# Replacements in an antibody Fv against a VRR-NUC domain-containing protein

The starting design is an antibody Fv that sits across helices, strands and loops of a bacterial VRR-NUC domain-containing protein.

Target: MIESDFTRAVHKKIPATVRKWKINDNFFGGVSDAFYRRLDGVGSPTWVEYKYIKALPKRESTLIVPKLSAQQRVWLEEAEAAGEKAFVIVGYKSKGVVYALDELDGITCEEFQKRLQSYQQLADVITASVQM

Starting design: VH: EVQLVQSGAEVKKPGASVKVSCKASGYTFTLHYMHWVRQAPGQGLEWIGYINPYEGEATYARKFQGRVTMTADTSTSTVYMELSSLRSEDTAVYYCARLKPSQGFTLLYWGQGTLVTVSS VL: DVQVTQSPSSLSASVGDRVTITCRSSQSLKDEEGFDMLSWYLHKPGKAPQLLIYEVSLRASGVPDRFSGSGSGTDFTLTISSLQPEDFATYYCQQNKSSPITFGQGTKVEIK

Co-folded model of the target and the binder:
């Protein structure tokens, strides 16, 4: 499984009441991997960077740090500063963990494993975020 | 507040070149492509191309290939559009514009426009 | 390239009139999620273009509700329900489904 397969699996669980957009077109610039909003355009959107790891560190105390480019990180920070929602989802197998922007220095492998959520749970987090 | 401020009007003779500037403020300059659009008198809006200011790479509409060059100066947050081998039909108002991703990736932020007049 | 063509090229109308402008695309503007990537702009001489409508029917911030958009796939409509003095301008549709971005040729709405 690769990052794009993981992202697609999460998107399949997002209800049709959410406008979702997997950004593949490079003419948009340095935007995040995915964009979500209400169908009516009301309220603030949510930006998500997806990452995927194939293996866990052996030690439970090892930090799992999402590998973001400088542009990816600044995009998310600028969006949040403007009142939009932004977070990172790190996939592992068929599950993932939601990282807030203040967690991007890493969480321990132990905490990562405790926080693993299903595709449906991740889709529910995204869906709730656009209602705020 | 996003602002795009362009250089002043220019009068050129056929065969010359013109270089129009667009100074950006109110956002992180390198995160967003800058687009250029023009309108000749009595004509519609015409897309010229865009530049990625982070890498300095540009993409041009086929009509302008070979005559247009876009550059970016990150130290001044300024984009330049240079059009060479000017002809009378290049007389137009030239706009820089930036997308608003959260509004359908549409051109929401526009410069004030720069009139370029090409006459003999 | 994706072409968009507007009709009519111009029209004359009075304040209070209902105005309808159509836009036809050479290809479907639907993205992978089924949303049409069609926008409408207003443009007055000496001013920058102003975004009115994005994704067919969503009004940009600050745009009055007398402006509405409809359509799907290749056929789209901008409607001004009750024309106001500030609405005499040229209107453009634009597709942003694929590069290059293309504009319609414009529809000039003039005072009768």

H: and L: mark heavy- and light-chain residues, numbered sequentially along each chain; target residues have no prefix. The heavy chain covers F27, F28 and the helix from Q71 to E78, with CDR-H3 reaching W21, F35 and W47. Light-chain carboxylates pair with R19, K20 and R37.

All structures and binding effects are computed, not measured. Each mutant is built on and compared with the best design so far, called the template.

## H:L99F/H:S102W

In CDR-H3, H:L99 rests on F28 and H:S102 on F35. Replacing both makes predicted binding essentially no different, so the template stays. H:W102 covers F35, P45 and W47 and hydrogen-bonds to R37 and E84, while H:F99 has no steady contact. Gain and loss may cancel.

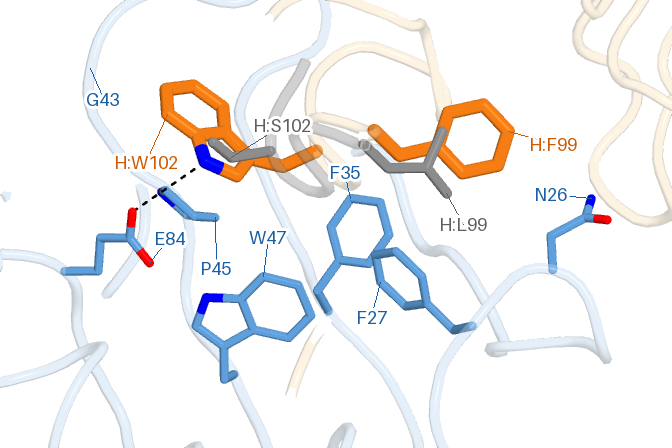
H:L99F/H:S102W near F27, F35, W47 and E84, with old side chains gray, new ones orange and target residues blue. Throughout, dashed lines are the polar contacts of just the one model drawn; the text counts only contacts that most of the models share.

## H:Y33N/L:F35I

H:Y33 lies along N26 to G29, bonding to the N26 backbone; L:F35 touches R19 and L39. In silico, affinity improves, and this mutant becomes the template. H:N33 hydrogen-bonds to the backbones of both N26 and F27, while L:I35 keeps only R19. A small amide may suit that backbone better than a ring.

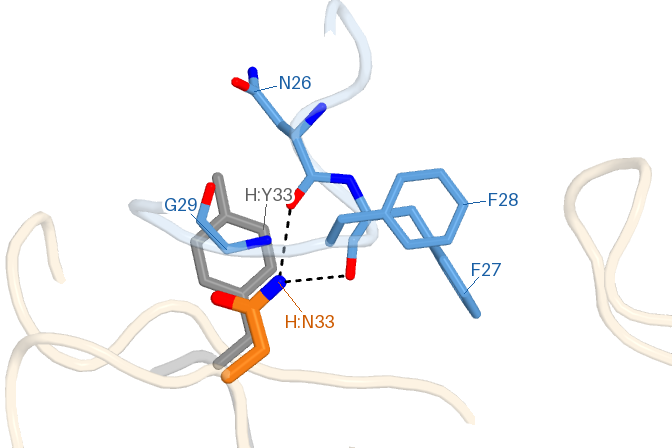
H:Y33N beside N26, F27, F28 and G29.

## H:F105I/L:I35W

H:F105 nestles among W21, I23, F28 and W47; L:I35 touches R19. According to the structural model, these replacements decrease binding. H:I105 reaches only F27 and F28, and L:W35 adds L39. Isoleucine probably cannot fill the largely aromatic pocket.

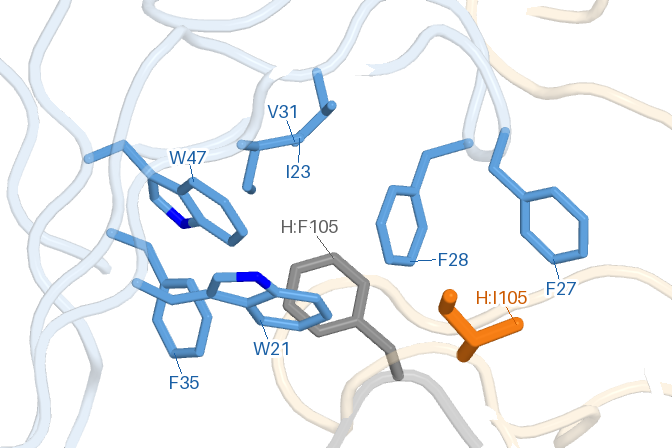
H:F105I among W21, I23, F28 and W47.

## H:L31N/H:N33L/H:H35L

In CDR-H1, H:L31 lies against the Q71 helix and bonds to G30, H:N33 bonds to target backbone, and H:H35 touches F27. Modelled in complex, the mutant seems a weaker binder. H:N31 only grazes the helix, H:L33 trades hydrogen bonds for contact with F28, and H:L35 disengages. Polar and nonpolar groups are likely misplaced.

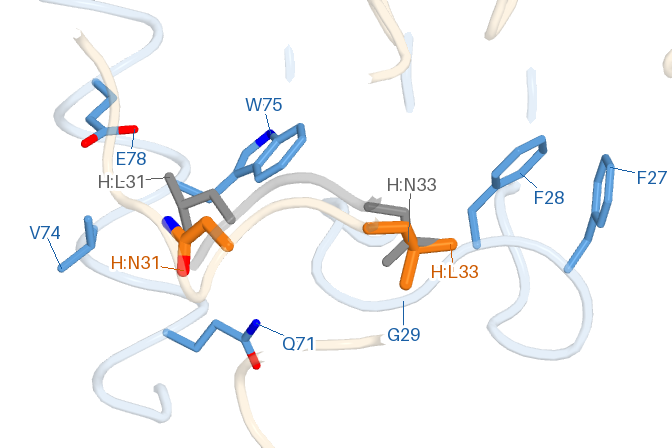
H:L31N/H:N33L near F28, Q71, V74 and W75.

## H:T28A/L:D31N/L:L58H

H:T28 hydrogen-bonds to E78, L:D31 pairs with R19, and L:L58 touches D40. The replacements make predicted binding much weaker. L:H58 retains D40, but the side-chain bond to E78 and the R19 salt bridge vanish, as does the bridge from L:E33 to K20. These polar losses plausibly explain the drop.

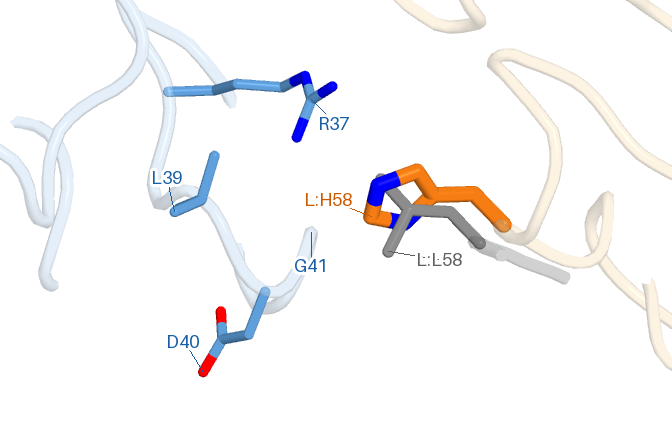
L:L58H beside R37, L39 and D40.

## H:S102K/L:N96Q/L:P100Y

H:S102 now touches P45; the two CDR-L3 residues lack steady contacts. Computed affinity improves, and all three replacements are carried forward. H:K102 stays on P45, while L:Q96 and L:Y100 brush F27. The gain may be indirect, since hydrogen bonds appear from H:N52 to N26 and from L:S99 to D25. Lysine may also suit nearby E84.

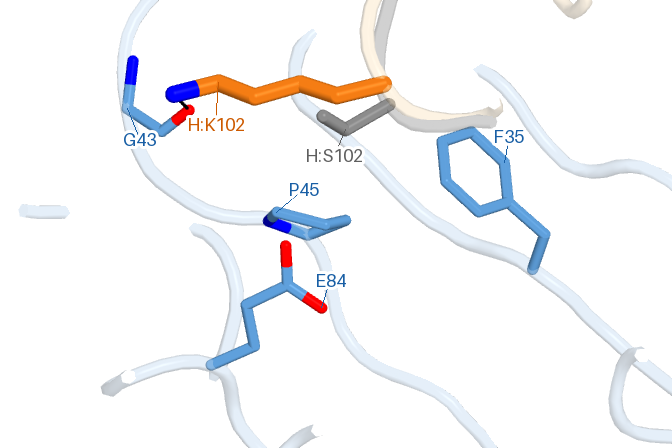
H:S102K near F35, P45 and E84.

## H:H35Y/H:K102E

H:H35 contacts F27, and H:K102 contacts P45. The model indicates that this pair decreases binding. H:Y35 merely skims F27, and hydrogen bonds to the G30 and N26 backbones disappear. H:E102 meets F35 and W47 but lies close to E84, which probably repels it.

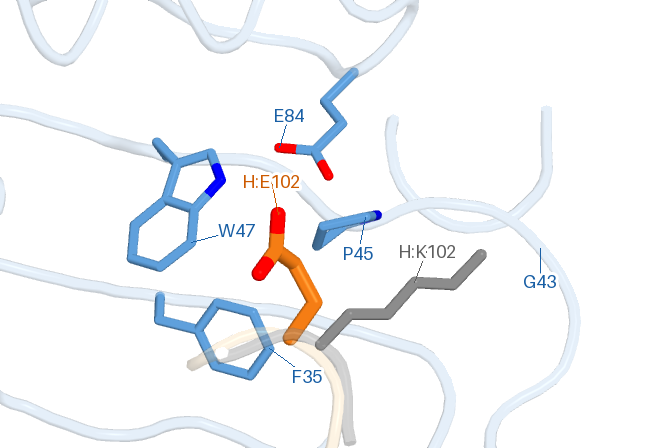
H:K102E near F35, W47 and E84.

## H:E57S/L:E33Q/L:I101L

H:E57 has no steady partner, L:E33 pairs with K20, and L:I101 rests on F27. As modelled, the mutant appears to bind more weakly. L:Q33 hydrogen-bonds to V18, R19 and K20, but L:L101 leaves F27 and H:S57 remains unengaged. Neutral bonds apparently cannot offset the lost charge pair and packing.

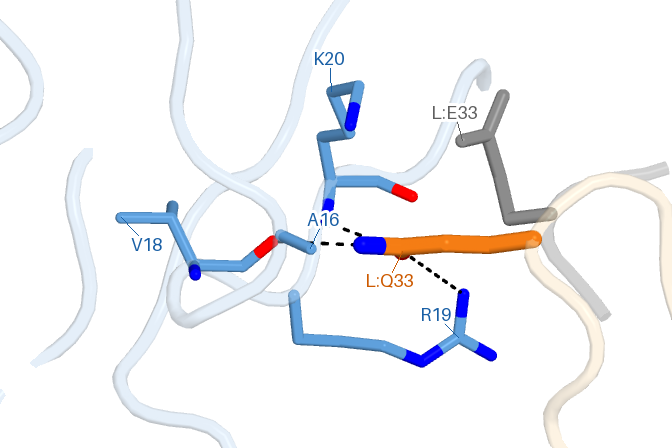
L:E33Q beside V18, R19 and K20.

## H:T28F/H:N33F/H:Y50I

H:T28 hydrogen-bonds to E78, while H:N33 and H:Y50 hold N26 and F27. Replacing them makes expected binding much weaker. Both phenylalanines find surfaces to lean on, but H:I50 loses contact. None of the new side chains can hydrogen-bond, a likely cause.

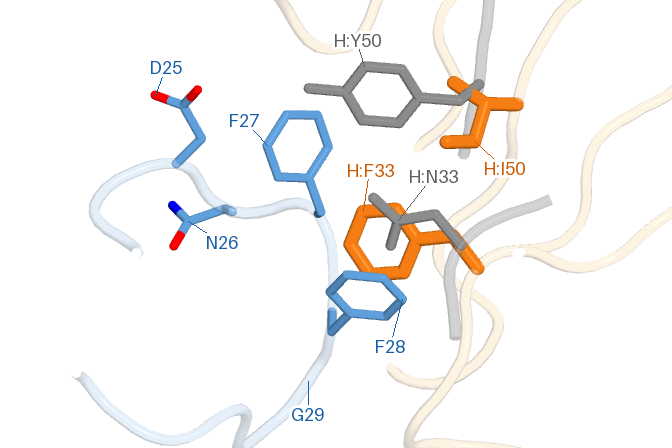
H:N33F/H:Y50I beside N26, F27 and F28.

## H:H32R/L:E33N/L:I35F

H:H32 touches W75, L:E33 pairs with K20, and L:I35 contacts R19. In silico, affinity declines relative to the template. H:R32 keeps W75, though H:P101 loses it, and L:F35 adds L39. Short, neutral L:N33 gives up the K20 salt bridge, which probably contributes.

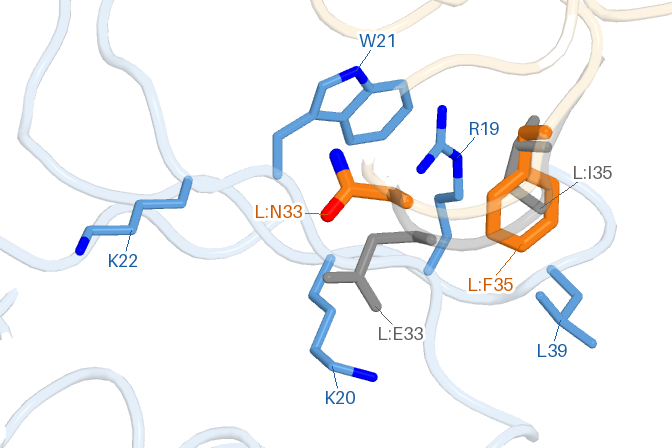
L:E33N/L:I35F near R19, K20 and L39.

## H:T28S/H:N52Q/L:E55R

H:T28 bonds to E78 and H:N52 to N26; L:E55, in CDR-L2, bridges R19 and R37. According to the model, these replacements greatly decrease binding. No reliable pose emerges, so new contacts are unknown, but an arginine facing two arginines would likely be repelled.

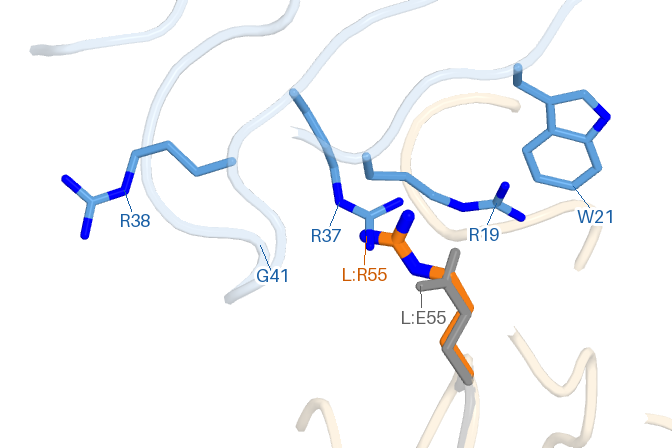
L:E55R laid onto the template's pose, near R19 and R37.

## H:E57S/H:F105W/L:E55Y

H:E57 lacks a steady contact, H:F105 fills the aromatic pocket, and L:E55 pairs with both arginines. Modelled with the target, this mutant seems a far weaker binder. Its placement is uncertain. Losing the carboxylate could be responsible, as could crowding by tryptophan.

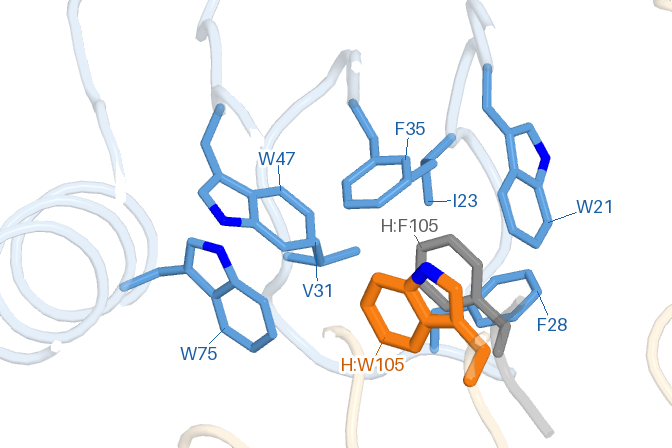
H:F105W among W21, I23, F28, F35 and W47.

## H:Y27F/H:N52D/H:L108G

Of these residues, only H:N52 steadily contacts the target, hydrogen-bonding to N26. The replacements make predicted binding stronger, and the mutant becomes the template. H:D52 keeps the same interaction and the other two remain out of contact, so the contacts do not explain the gain.

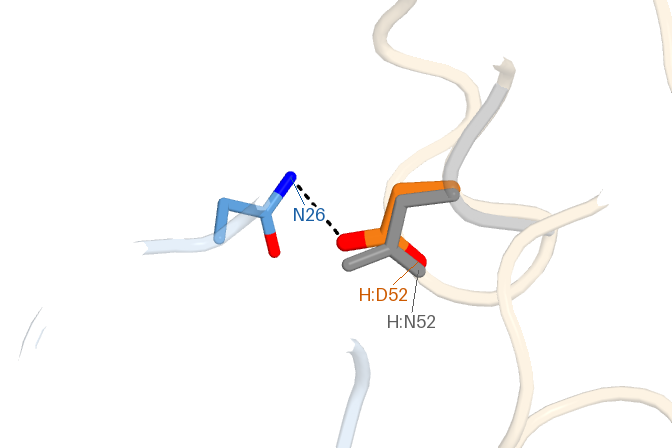
H:N52D beside N26.

## H:L99A/L:E55Q/L:L58K

H:L99 now touches F27, L:E55 bridges R19 and R37, and L:L58 meets D40. Computed affinity falls sharply. The model cannot place this mutant reliably. Removing a negative charge and adding a positive one near the arginines may undermine the light chain's hold.

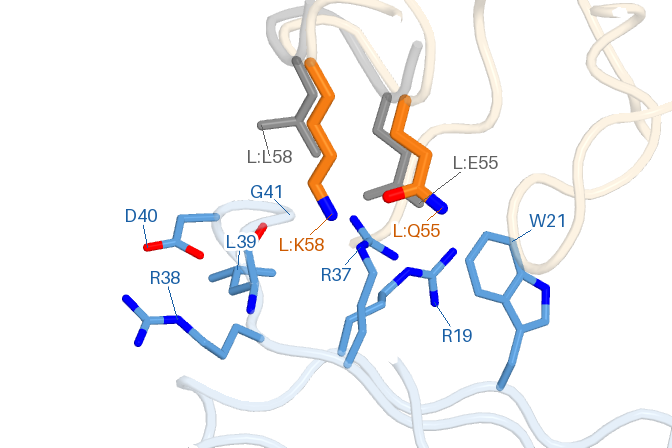
L:E55Q/L:L58K laid onto the template's pose, near R19, R37 and D40.

## H:Y54D/H:P101R/L:Q96L

H:Y54 leans on Q71, H:P101 sits against W47 and W75, and L:Q96 grazes F27. In the structural model, the replacements decrease binding. Yet H:D54 hydrogen-bonds to Q71, H:R101 adds salt bridges to E78 and E84, and L:L96 contacts F27 and F28. The contacts leave this decline unexplained.

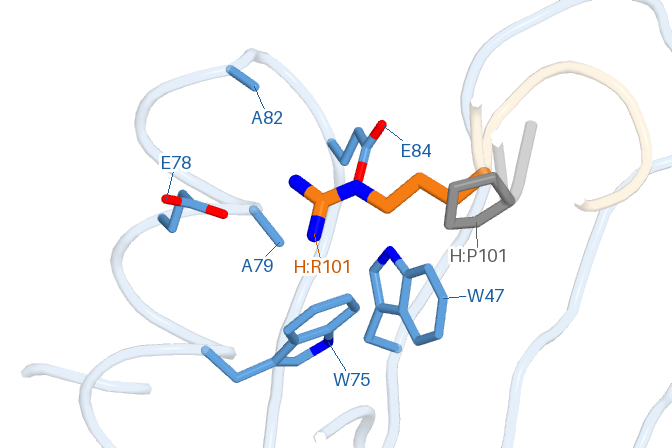
H:P101R near W47, W75, E78 and E84.

## H:L31Y/H:G104A/L:I35L

H:L31 bonds to G30 and covers Q71, V74 and W75; H:G104 skims W21, and L:I35 touches R19. The modelled mutant appears to bind far more weakly. H:A104 settles on W21 and L:L35 adds L39, but H:Y31 loses G30 and W75. Its bulk may displace CDR-H1, since H:T30 and H:N33 also lose hydrogen bonds.

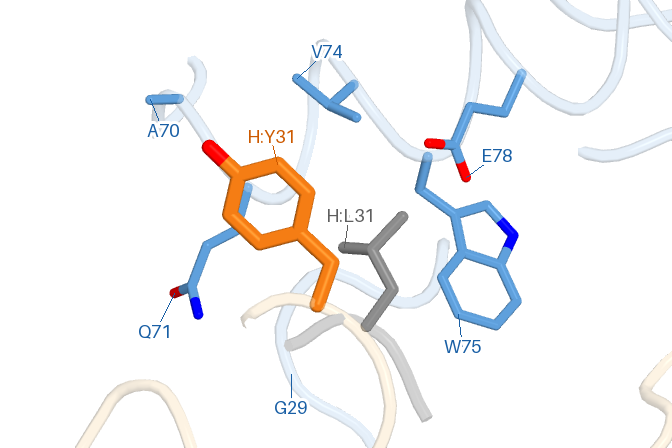
H:L31Y beside Q71, V74 and W75.

## H:T28I/L:D31M/L:L58R

H:T28 bonds to E78, L:D31 pairs with R19, and L:L58 touches D40. These replacements make predicted binding much weaker. H:I28 touches E78 without bonding, L:M31 disengages, and L:R58 bonds to the L39 backbone but approaches R37. Lost polar pairs and charge repulsion probably combine.

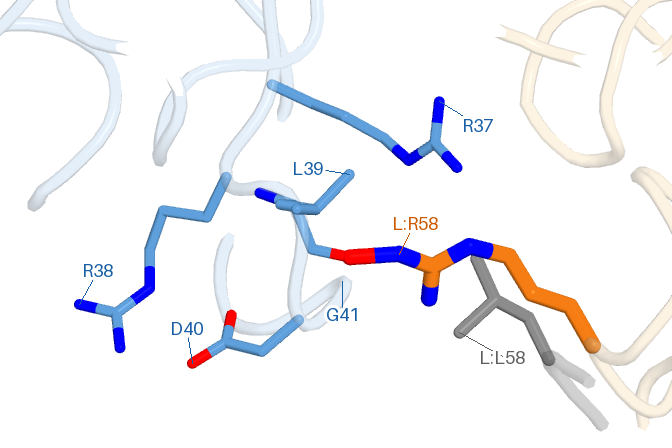
L:L58R near R37, L39 and D40.

## The resulting design

The best design carries H:Y27F/H:Y33N/H:N52D/H:S102K/H:L108G and L:F35I/L:N96Q/L:P100Y. It is predicted to bind far better than the starting design, with a confidently modelled interface.

Final design: VH: EVQLVQSGAEVKKPGASVKVSCKASGFTFTLHNMHWVRQAPGQGLEWIGYIDPYEGEATYARKFQGRVTMTADTSTSTVYMELSSLRSEDTAVYYCARLKPKQGFTLGYWGQGTLVTVSS VL: DVQVTQSPSSLSASVGDRVTITCRSSQSLKDEEGIDMLSWYLHKPGKAPQLLIYEVSLRASGVPDRFSGSGSGTDFTLTISSLQPEDFATYYCQQQKSSYITFGQGTKVEIK

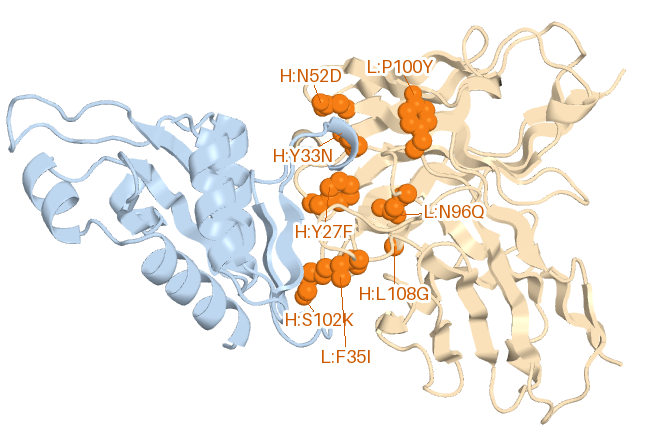
The whole final complex, with the target pale blue, the binder pale orange and side chains that differ from the start as orange spheres.

## What the target wants

Every mutant combines replacements, so preferences at single positions are inferences.

The predictions favor carboxylates at L:D31, L:E33 and L:E55, facing R19, K20 and R37. Every mutant that replaces L:E55 lacks a reliable pose. They also favor well-fitted hydrophobic groups: H:F105 in the aromatic pocket, H:L31 against the helix, and L:I101 on F27. Hydrogen bonds complete the interface, from H:T28 to E78 and from H:N33, H:Y50 and H:D52 to the N26–F27 segment. H:K102 near E84 and L:I35 on R19 both arrive with predicted gains.

The predictions argue against neutralizing the light-chain acids, placing like charges near R37 or E84, resizing H:L31 or H:F105, and trading hydrogen-bonding side chains for nonpolar ones.